# Mutating an antibody Fv against a bacterial putative DNA-binding helix-turn-helix protein

Target sequence: MTRDRTPDNLKAVGARLRAARLALGLSQKDLYEPLDVKAATWNHWESGKRLPDPMVMARLKELHGITTDWIYAGDASALPFALARTLMKAAS

Starting Fv, numbered sequentially along each chain: VH: QVQLQESGPGLVKPSETLSLTCTVSGGPIRNYRWSWVRQPPGKGLEWIGYIFFSGSTNYNPSLKSRLTISVDMSKSQFSLTLSSATAADTAVYYCARPLDEYLNGILGYWGQGTLVTVSS VL: DIVMTQSPLSLPVTPGEPASISCRSSQSLVNELGLLQLAWYLQKPGQSPQLLIYLADDRASGVPDRFSGSGSGTDFTLKISRVEAEDVGVYYCMQSLETPYTFGQGTRLEIK

This is the structural model for those sequences.
Amino acid sequence: MTRDRTPDNLKAVGARLRAARLALGLSQKDLYEPLDVKAATWNHWESGKRLPDPMVMARLKELHGITTDWIYAGDASALPFALARTLMKAAS
Amino acid sequence: QVQLQESGPGLVKPSETLSLTCTVSGGPIRNYRWSWVRQPPGKGLEWIGYIFFSGSTNYNPSLKSRLTISVDMSKSQFSLTLSSATAADTAVYYCARPLDEYLNGILGYWGQGTLVTVSS
Amino acid sequence: DIVMTQSPLSLPVTPGEPASISCRSSQSLVNELGLLQLAWYLQKPGQSPQLLIYLADDRASGVPDRFSGSGSGTDFTLKISRVEAEDVGVYYCMQSLETPYTFGQGTRLEIK
């Protein structure tokens, strides 16, 4: 668990959270308001300053289909097809 | 298959409020930015604004001072009001849904449109 | 506001021949993921607009492969490889990078 909080790991997690949001075409506010998260907290998650709260990420999965496997591990295999396709198009 | 249908008065007197409702069938309201777009007769398209299911709105600055968009999740409807109507507001009004939840800026589904005439 | 400029505004075409429509944006339409926030719509006579192309070059479901989109940054092109009678109407580009979303003026395609 402490190894997973290195600056490089936190930045990668934050970057994947940001990428999923941008693929939805949503603002940070569009995500943090329904999830009852403060703006500063969400920004810290996307910028890699803090690890996202796993319980909030579970709710994000329920709301938008963004899997915790994607957020924490970069595994796109269980993402909804349209979201995975958009993320792959962005990476090419 | 999702379908969108605009409804409301086709004739509005100057200075009165233009009011329209878009009824959504065949699909959920949640997770989309629902848009209104208008087209004056013989002219181009103008994006009016959108509402996200959370109630969060974004309005074209040209209309913002007169514009309200709202959503009723229980009726699968979203609505447009434009106060202080003038002849310049005469247009066909469309409601539109994004292509999918993941391409919210891409207007994939459109209603048939309804003409609103602002005239005395 | 991002200004979208189309050319030509009127495009008479002989059936079976190619057509090309240009759209230019006043600023880059690349978002933070590197995706081009540009779509093309066709409004056939008496109908609502319909989506043809999104993300600059992806065809919407059911759109014939004679339609193709291309572009980069600020310059975008819609091509029809062989114009058919059913392609008549007004073509609009639209940017969705930032609100207010804005359309080009439209290009009226006609059979001559």
């Amino acid at each position: 668990m402490t190894r997973d909080r290195t600056p490089d790991n936190l930045k990668a997690v934050g970057a994947r959270l940001r990428a999923a949001r941008l693929a939805l075409g949503l603002s940070q506010k569009d995500l943090y308001e329904p999830l009852d998260v403060k703006a500063a907290t969400w920004n810290h998650w996307e910028s890699g300053k803090r690890l996202p709260d796993p319980m909030v990420m579970a709710r994000l999965k329920e709301l938008h289909g963004i899997t915790t496997d994607w957020i924490y591990a970069g595994d796109a295999s269980a993402l909804p097809f349209a979201l995975a396709r958009t993320l792959m198009k962005a990476a090419s | 298959q999702v379908q969108l249908q605009e409804s409301g008065p086709g004739l509005v007197k100057p200075s009165e409020t233009l009011s329209l409702t878009c009824t959504v069938s065949g699909g959920p309201i949640r997770n989309y930015r629902w848009s209104w777009v208008r087209q004056p007769p013989g002219k181009g398209l103008e994006w009016i604004g959108y509402i996200f299911f959370s109630g969060s709105t974004n309005y074209n600055p040209s209309l913002k001072s007169r514009l309200t968009i709202s959503v009723d999740m229980s009726k699968s409807q979203f609505s447009l009001t434009l106060s202080s109507a003038t002849a310049a507001d005469t247009a066909v009004y469309y409601c539109a849904r994004p292509l999918d939840e993941y391409l919210n800026g891409i207007l994939g589904y459109w209603g048939q449109g309804t003409l609103v005439t602002v005239s005395s | 506001d991002i200004v979208m400029t189309q050319s030509p505004l009127s495009l008479p075409v002989t059936p079976g021949e190619p057509a090309s429509i240009s759209c230019r944006s006043s600023q880059s339409l690349v978002n933070e993921l590197g995706l081009l926030q540009l779509a093309w719509y066709l409004q056939k006579p008496g109908q609502s607009p319909q989506l043809l192309i999104y993300l600059a070059d992806d065809r919407a479901s059911g759109v014939p492969d004679r339609f193709s989109g291309s572009g980069s940054g600020t310059d975008f092109t819609l091509k029809i490889s062989r114009v058919e009678a059913e392609d008549v109407g007004v073509y609009y580009c639209m940017q969705s990078l930032e609100t207010p979303y804005t359309f080009g003026q439209g290009t009226r395609l006609e059979i001559k």

All structures here were modeled, so every effect on binding is a prediction rather than a measurement.

## 1. VH N31E, VH N104H and VL L33T

Computed binding went down sharply, and the mutant could not be placed reliably. Originally, VH Asn31 and Asn104 hydrogen-bonded to the backbone of target Leu63 and Leu24, respectively, while VL Leu33 nestled against target Ala19, Leu22, Ala23 and Ala90. A smaller, polar threonine probably suited that hydrophobic patch poorly, though any of the mutations could have contributed.

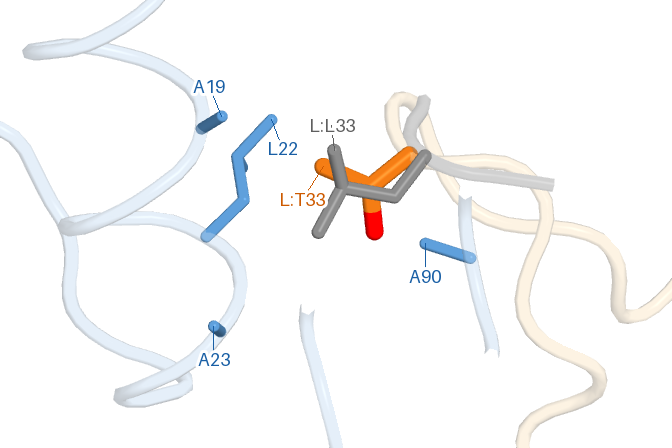
VL L33T laid onto the earlier pose, with the old side chain gray, the new one orange, and target Ala19, Leu22, Ala23 and Ala90 blue. Each close-up shows one of several predicted models, with close polar atoms joined by dashes; the text goes by what most predictions agree on, which may be fewer bonds.

## 2. VH N31L and VH E101I

This pair was predicted to be deleterious. In CDR-H1, Leu31 rested against target Leu63 but lacked the asparagine's hydrogen bond and its contact with target His64, a possible cost. In CDR-H3, Ile101 only grazed target Leu24 and His64, as the glutamate had.

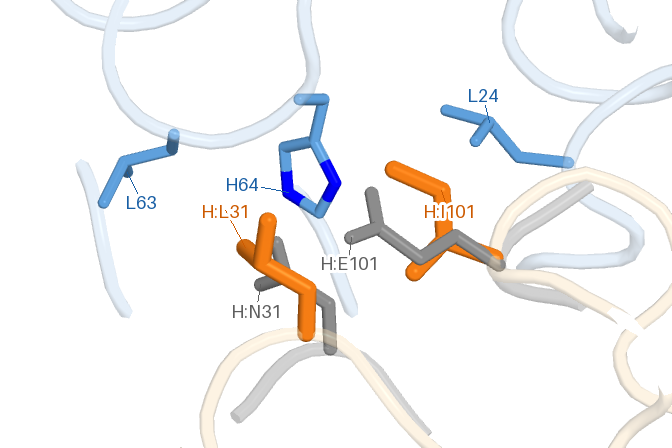
VH N31L and E101I with target Leu24, Leu63 and His64.

## 3. VH F52A, VL Y54H and VL D58E

Computed binding fell steeply, leaving no trustworthy pose. VH Phe52 had covered target Leu26 and Asp30, a surface alanine would struggle to reach. VL framework Tyr54 had hydrogen-bonded to target Arg85, and VL Asp58 had formed a salt bridge with target Lys89. Their replacements stayed polar but differed in reach.

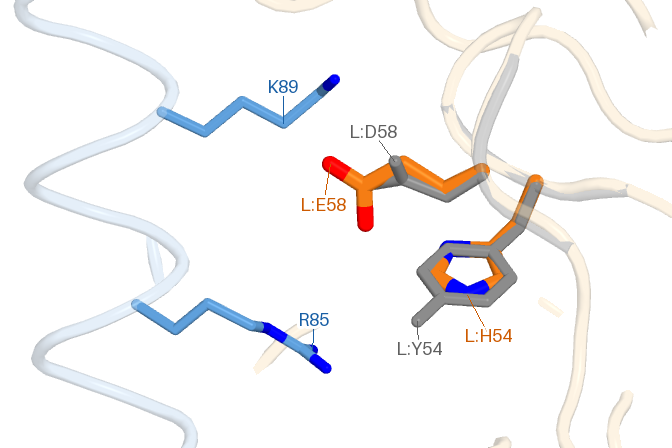
VL D58E and Y54H laid onto the earlier pose, with target Arg85 and Lys89.

## 4. VH R30Y, VH Y102Q and VL L55F

The mutant was predicted to be strongly deleterious, and its placement was uncertain. VH Tyr102 had lain against target Leu24, Pro80, Ala82 and Leu83 and hydrogen-bonded to the target's His64 backbone, making loss of its ring a plausible cause. VH Arg30 had only brushed target Leu63, and VL Leu55 had leaned on target Lys89.

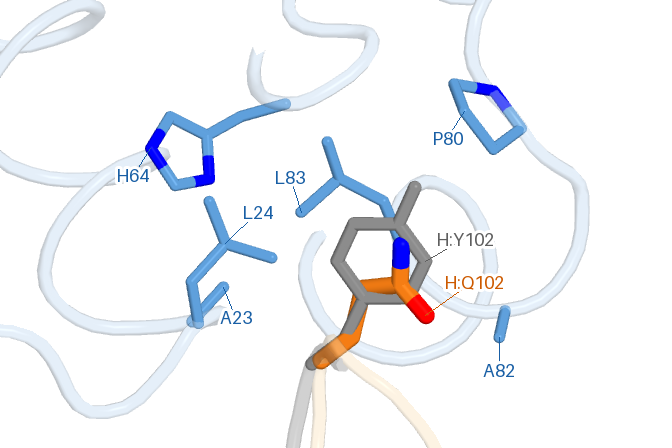
VH Y102Q with target Ala23, Leu24, His64, Pro80, Ala82 and Leu83.

## 5. VH R33K, VL E32Q and VL L55P

Computed binding went down, with no dependable pose. VH Arg33 had paired with target Asp30, touched target Leu26 and hydrogen-bonded to the target's Gly25 backbone. Lysine kept the charge but not the branched group that can serve several partners. VL Gln32 lacked the charge for a salt bridge to target Arg18, and proline may have distorted CDR-L2.

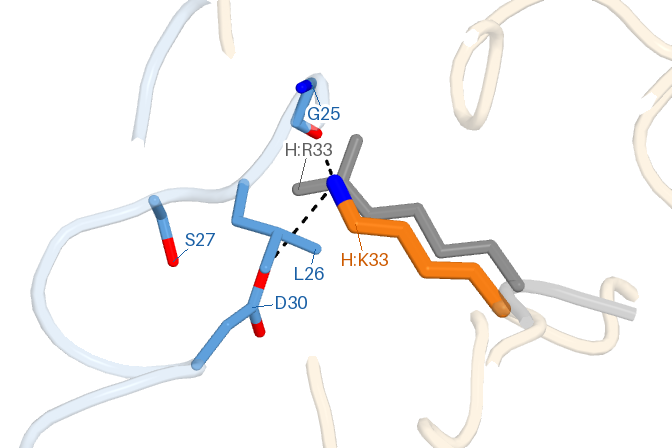
VH R33K with target Gly25, Leu26, Ser27 and Asp30.

## 6. VH S54I and VL L33W

Together these were predicted to be highly deleterious, and the complex could not be modeled with confidence. Both enlarged residues already touching the target: VH Ser54 at target Pro34, and VL Leu33 in the alanine-rich patch. Crowding was one possible explanation.

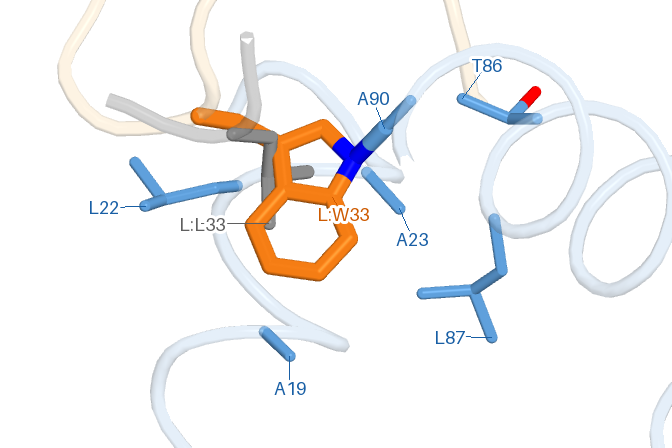
VL L33W with target Ala19, Leu22, Ala23, Thr86, Leu87 and Ala90.

## 7. VH R33N, VL E32G and VL Y54V

Computed binding dropped markedly, and no reliable pose emerged. The mutations removed the groups that had bonded with target Asp30, Arg18 and Arg85, respectively, so several polar anchors were probably lost at once.

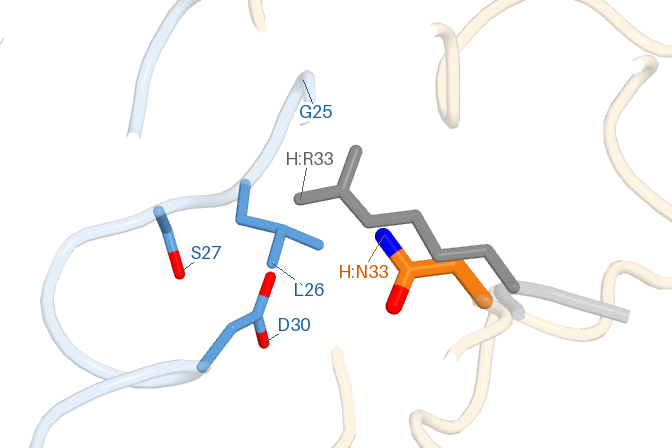
VH R33N with target Gly25, Leu26, Ser27 and Asp30.

## 8. VH R30K, VH N31L and VH G105N

Computed binding went up, and this mutant became the working design. Lys30 skimmed target Leu63 as arginine had, Leu31 again traded its hydrogen bond for nonpolar contact there, and Asn105 newly grazed target Gly25. VH Tyr102 lost its bond to the target's His64 backbone. These contacts did not explain the gain. Since N31L also appeared in mutant 2, its accompanying mutations evidently mattered.

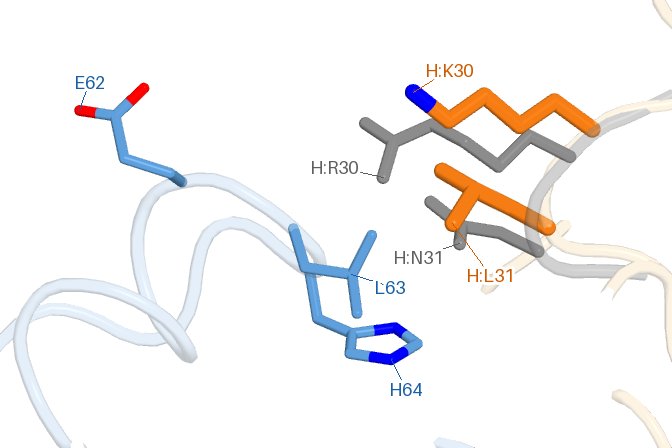
VH N31L and R30K with target Glu62, Leu63 and His64.

## 9. VH R33N and VL E32I

This combination was predicted to be severely deleterious and gave no credible pose. In the working design, VH Arg33 paired with target Asp30, while VL Glu32 paired with target Arg18 and touched target Leu22. Neither uncharged replacement could maintain a salt bridge, which likely explained the decline.

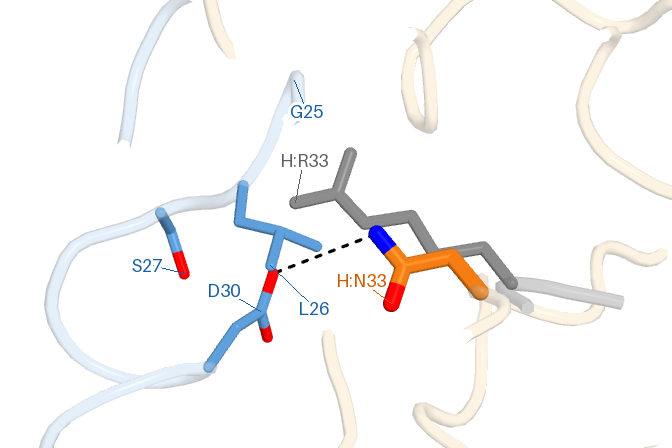
VH R33N with target Gly25, Leu26, Ser27 and Asp30.

## 10. VH E101W and VH L103W

Computed binding went far down, and the pose was unresolved. Glu101 had made only glancing contact with target Leu24, and Leu103 with target Ala23, Leu24 and Thr86. Two tryptophans flanking VH Tyr102 may have crowded the interface or reshaped CDR-H3.

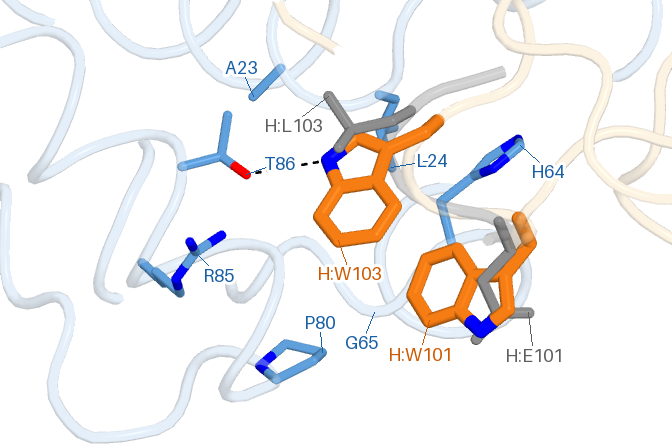
VH L103W and E101W with target Ala23, Leu24, His64, Gly65, Pro80, Arg85 and Thr86.

## 11. VH F52Y, VH D100S and VH E101I

Predicted to be beneficial, these mutations were carried into the working design. Tyr52 preserved the aromatic contact with target Leu26 and Asp30. Ser100 gave up a faint contact with target Ala82, and Ile101 stayed at the edge of target Leu24. VH Asn105 settled against target Gly25, while VH Tyr102 lost target Leu83 and VH Asn104 lost a hydrogen bond to target Leu24. Removing two charges near a nonpolar surface may have helped, though the contacts offered no clear explanation.

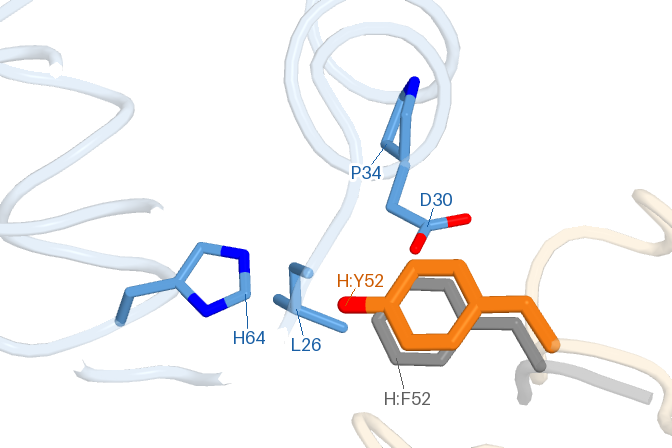
VH F52Y with target Leu26, Asp30, Pro34 and His64.

## 12. VH R33E, VH L103M and VL L35F

Computed binding went down heavily. VH Glu33 still touched target Leu26 but lost the bond to target Gly25 and set a negative charge beside target Asp30, probably replacing attraction with repulsion. VH Met103 only brushed target Leu24.

VL Phe35 added target Thr86 to the leucine's contacts with target Lys89 and Ala90, and VH Tyr50 gained hydrogen bonds to target Ser27 and Asp30. However, VH Leu31 left target Leu63, and VL Leu55 and Asp57 let go of target Lys89.

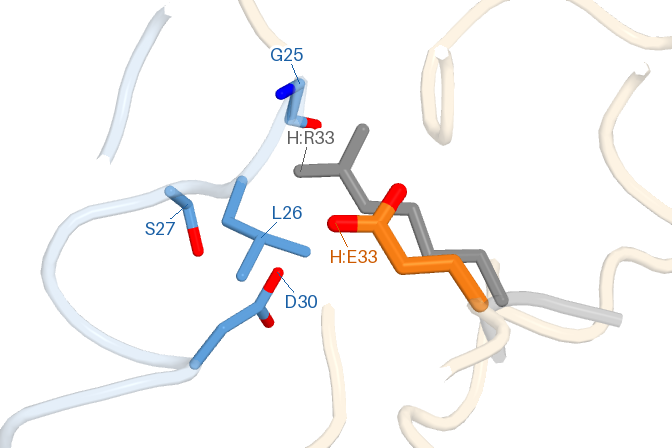
VH R33E with target Gly25, Leu26, Ser27 and Asp30.

## 13. VH Y50R, VH S56N and VH L103Y

The mutant was predicted to be neutral and was not kept. Arg50 lost the tyrosine's faint contact with target Asp30. The other two positions, previously peripheral, became engaged: Asn56 touched target Lys29 and hydrogen-bonded to target Asp30, while Tyr103 touched target Ala82 and hydrogen-bonded to target Thr86. The cost of shedding water from these polar groups may have offset their new bonds.

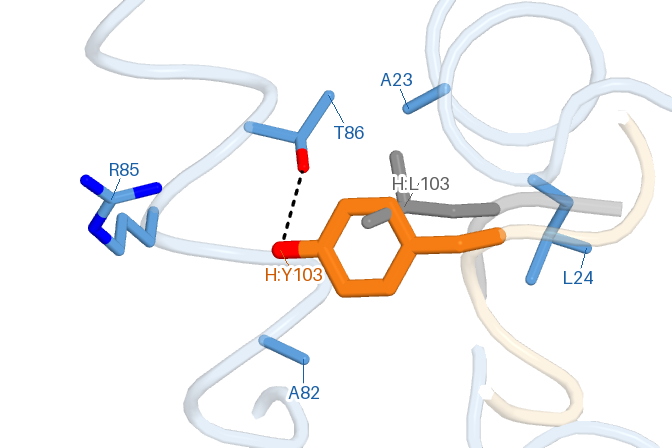
VH L103Y with target Ala23, Leu24, Ala82, Arg85 and Thr86.

## 14. VH F53Y and VL Q37L

Computed binding went up, making this the working design. VH Phe53 had by then no steady target contact, whereas Tyr53 lightly touched target Pro34 and Leu63. VL position 37 made no lasting contact with either side chain, but nearby VL Leu35 gained target Thr86. The benefit may have come indirectly, through loop positioning.

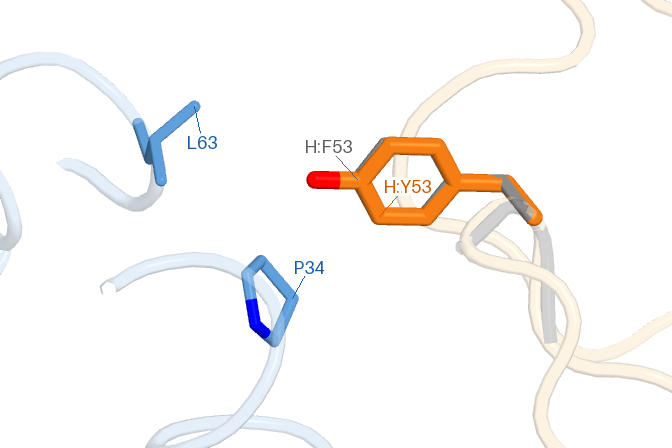
VH F53Y with target Pro34 and Leu63.

## 15. VH P28S, VH Y32F and VH S54T

Computed binding was essentially unchanged, so the working design stood. Positions 28 and 32 had no steady target contact before or after. Thr54 sat more snugly against target Pro34 than serine had, plausibly through its extra methyl group, but the mutant gained nothing overall.

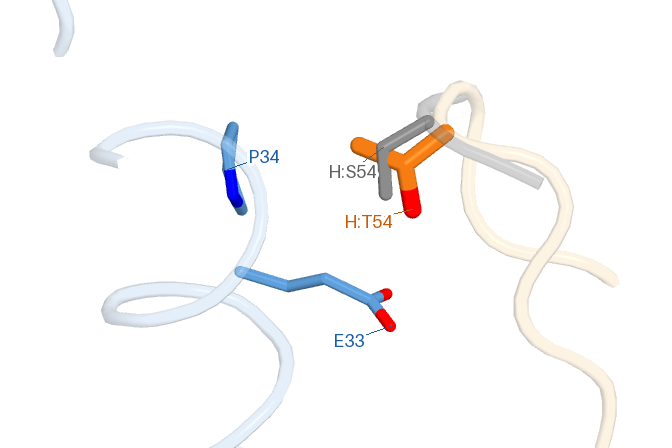
VH S54T with target Glu33 and Pro34.

## The final design

Mutant 14 was the best overall, with a confidently modeled interface and computed binding far above the start. It carried VH R30K, N31L, F52Y, F53Y, D100S, E101I and G105N, plus VL Q37L.

Final sequence: VH: QVQLQESGPGLVKPSETLSLTCTVSGGPIKLYRWSWVRQPPGKGLEWIGYIYYSGSTNYNPSLKSRLTISVDMSKSQFSLTLSSATAADTAVYYCARPLSIYLNNILGYWGQGTLVTVSS VL: DIVMTQSPLSLPVTPGEPASISCRSSQSLVNELGLLLLAWYLQKPGQSPQLLIYLADDRASGVPDRFSGSGSGTDFTLKISRVEAEDVGVYYCMQSLETPYTFGQGTRLEIK

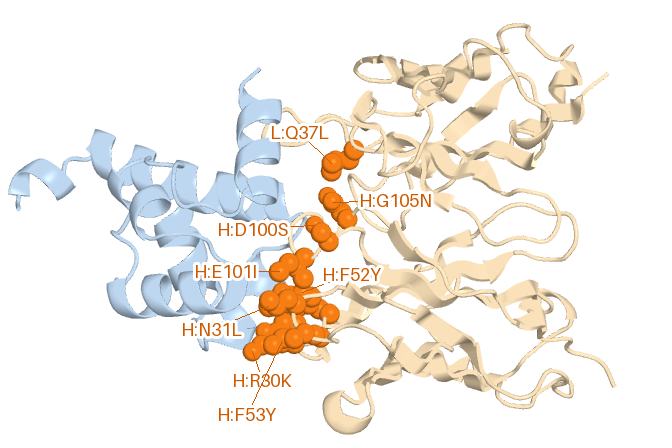
The final complex, with the target pale blue, the binder pale orange, and side chains that differ from the start as orange spheres.

## What the predictions favor

No mutation was tested alone, so these preferences are inferred. The predictions favor complementary charges: VH Arg33 facing target Asp30, VL Glu32 facing target Arg18, and VL Asp57 and Asp58 facing target Lys89, with VL Asp58 also reaching target Arg85.

They also favor well-fitted nonpolar contacts: an aromatic ring at VH 52 over target Leu26, VH Tyr102 against target Leu24, Pro80 and Ala82, VL Leu33 in the alanine-rich patch, and VL Leu35 and Leu55 beside target Lys89. VH Leu31 covered target Leu63, while VH Asn104 and Asn105 lined the target's Leu24 to Leu26 stretch.

Predicted gains came with this core preserved and its surroundings adjusted. The models argue against replacing the salt-bridging residues, especially with an acid beside target Asp30, removing the rings at VH 52 or 102, resizing VL Leu33, or flanking VH Tyr102 with two tryptophans.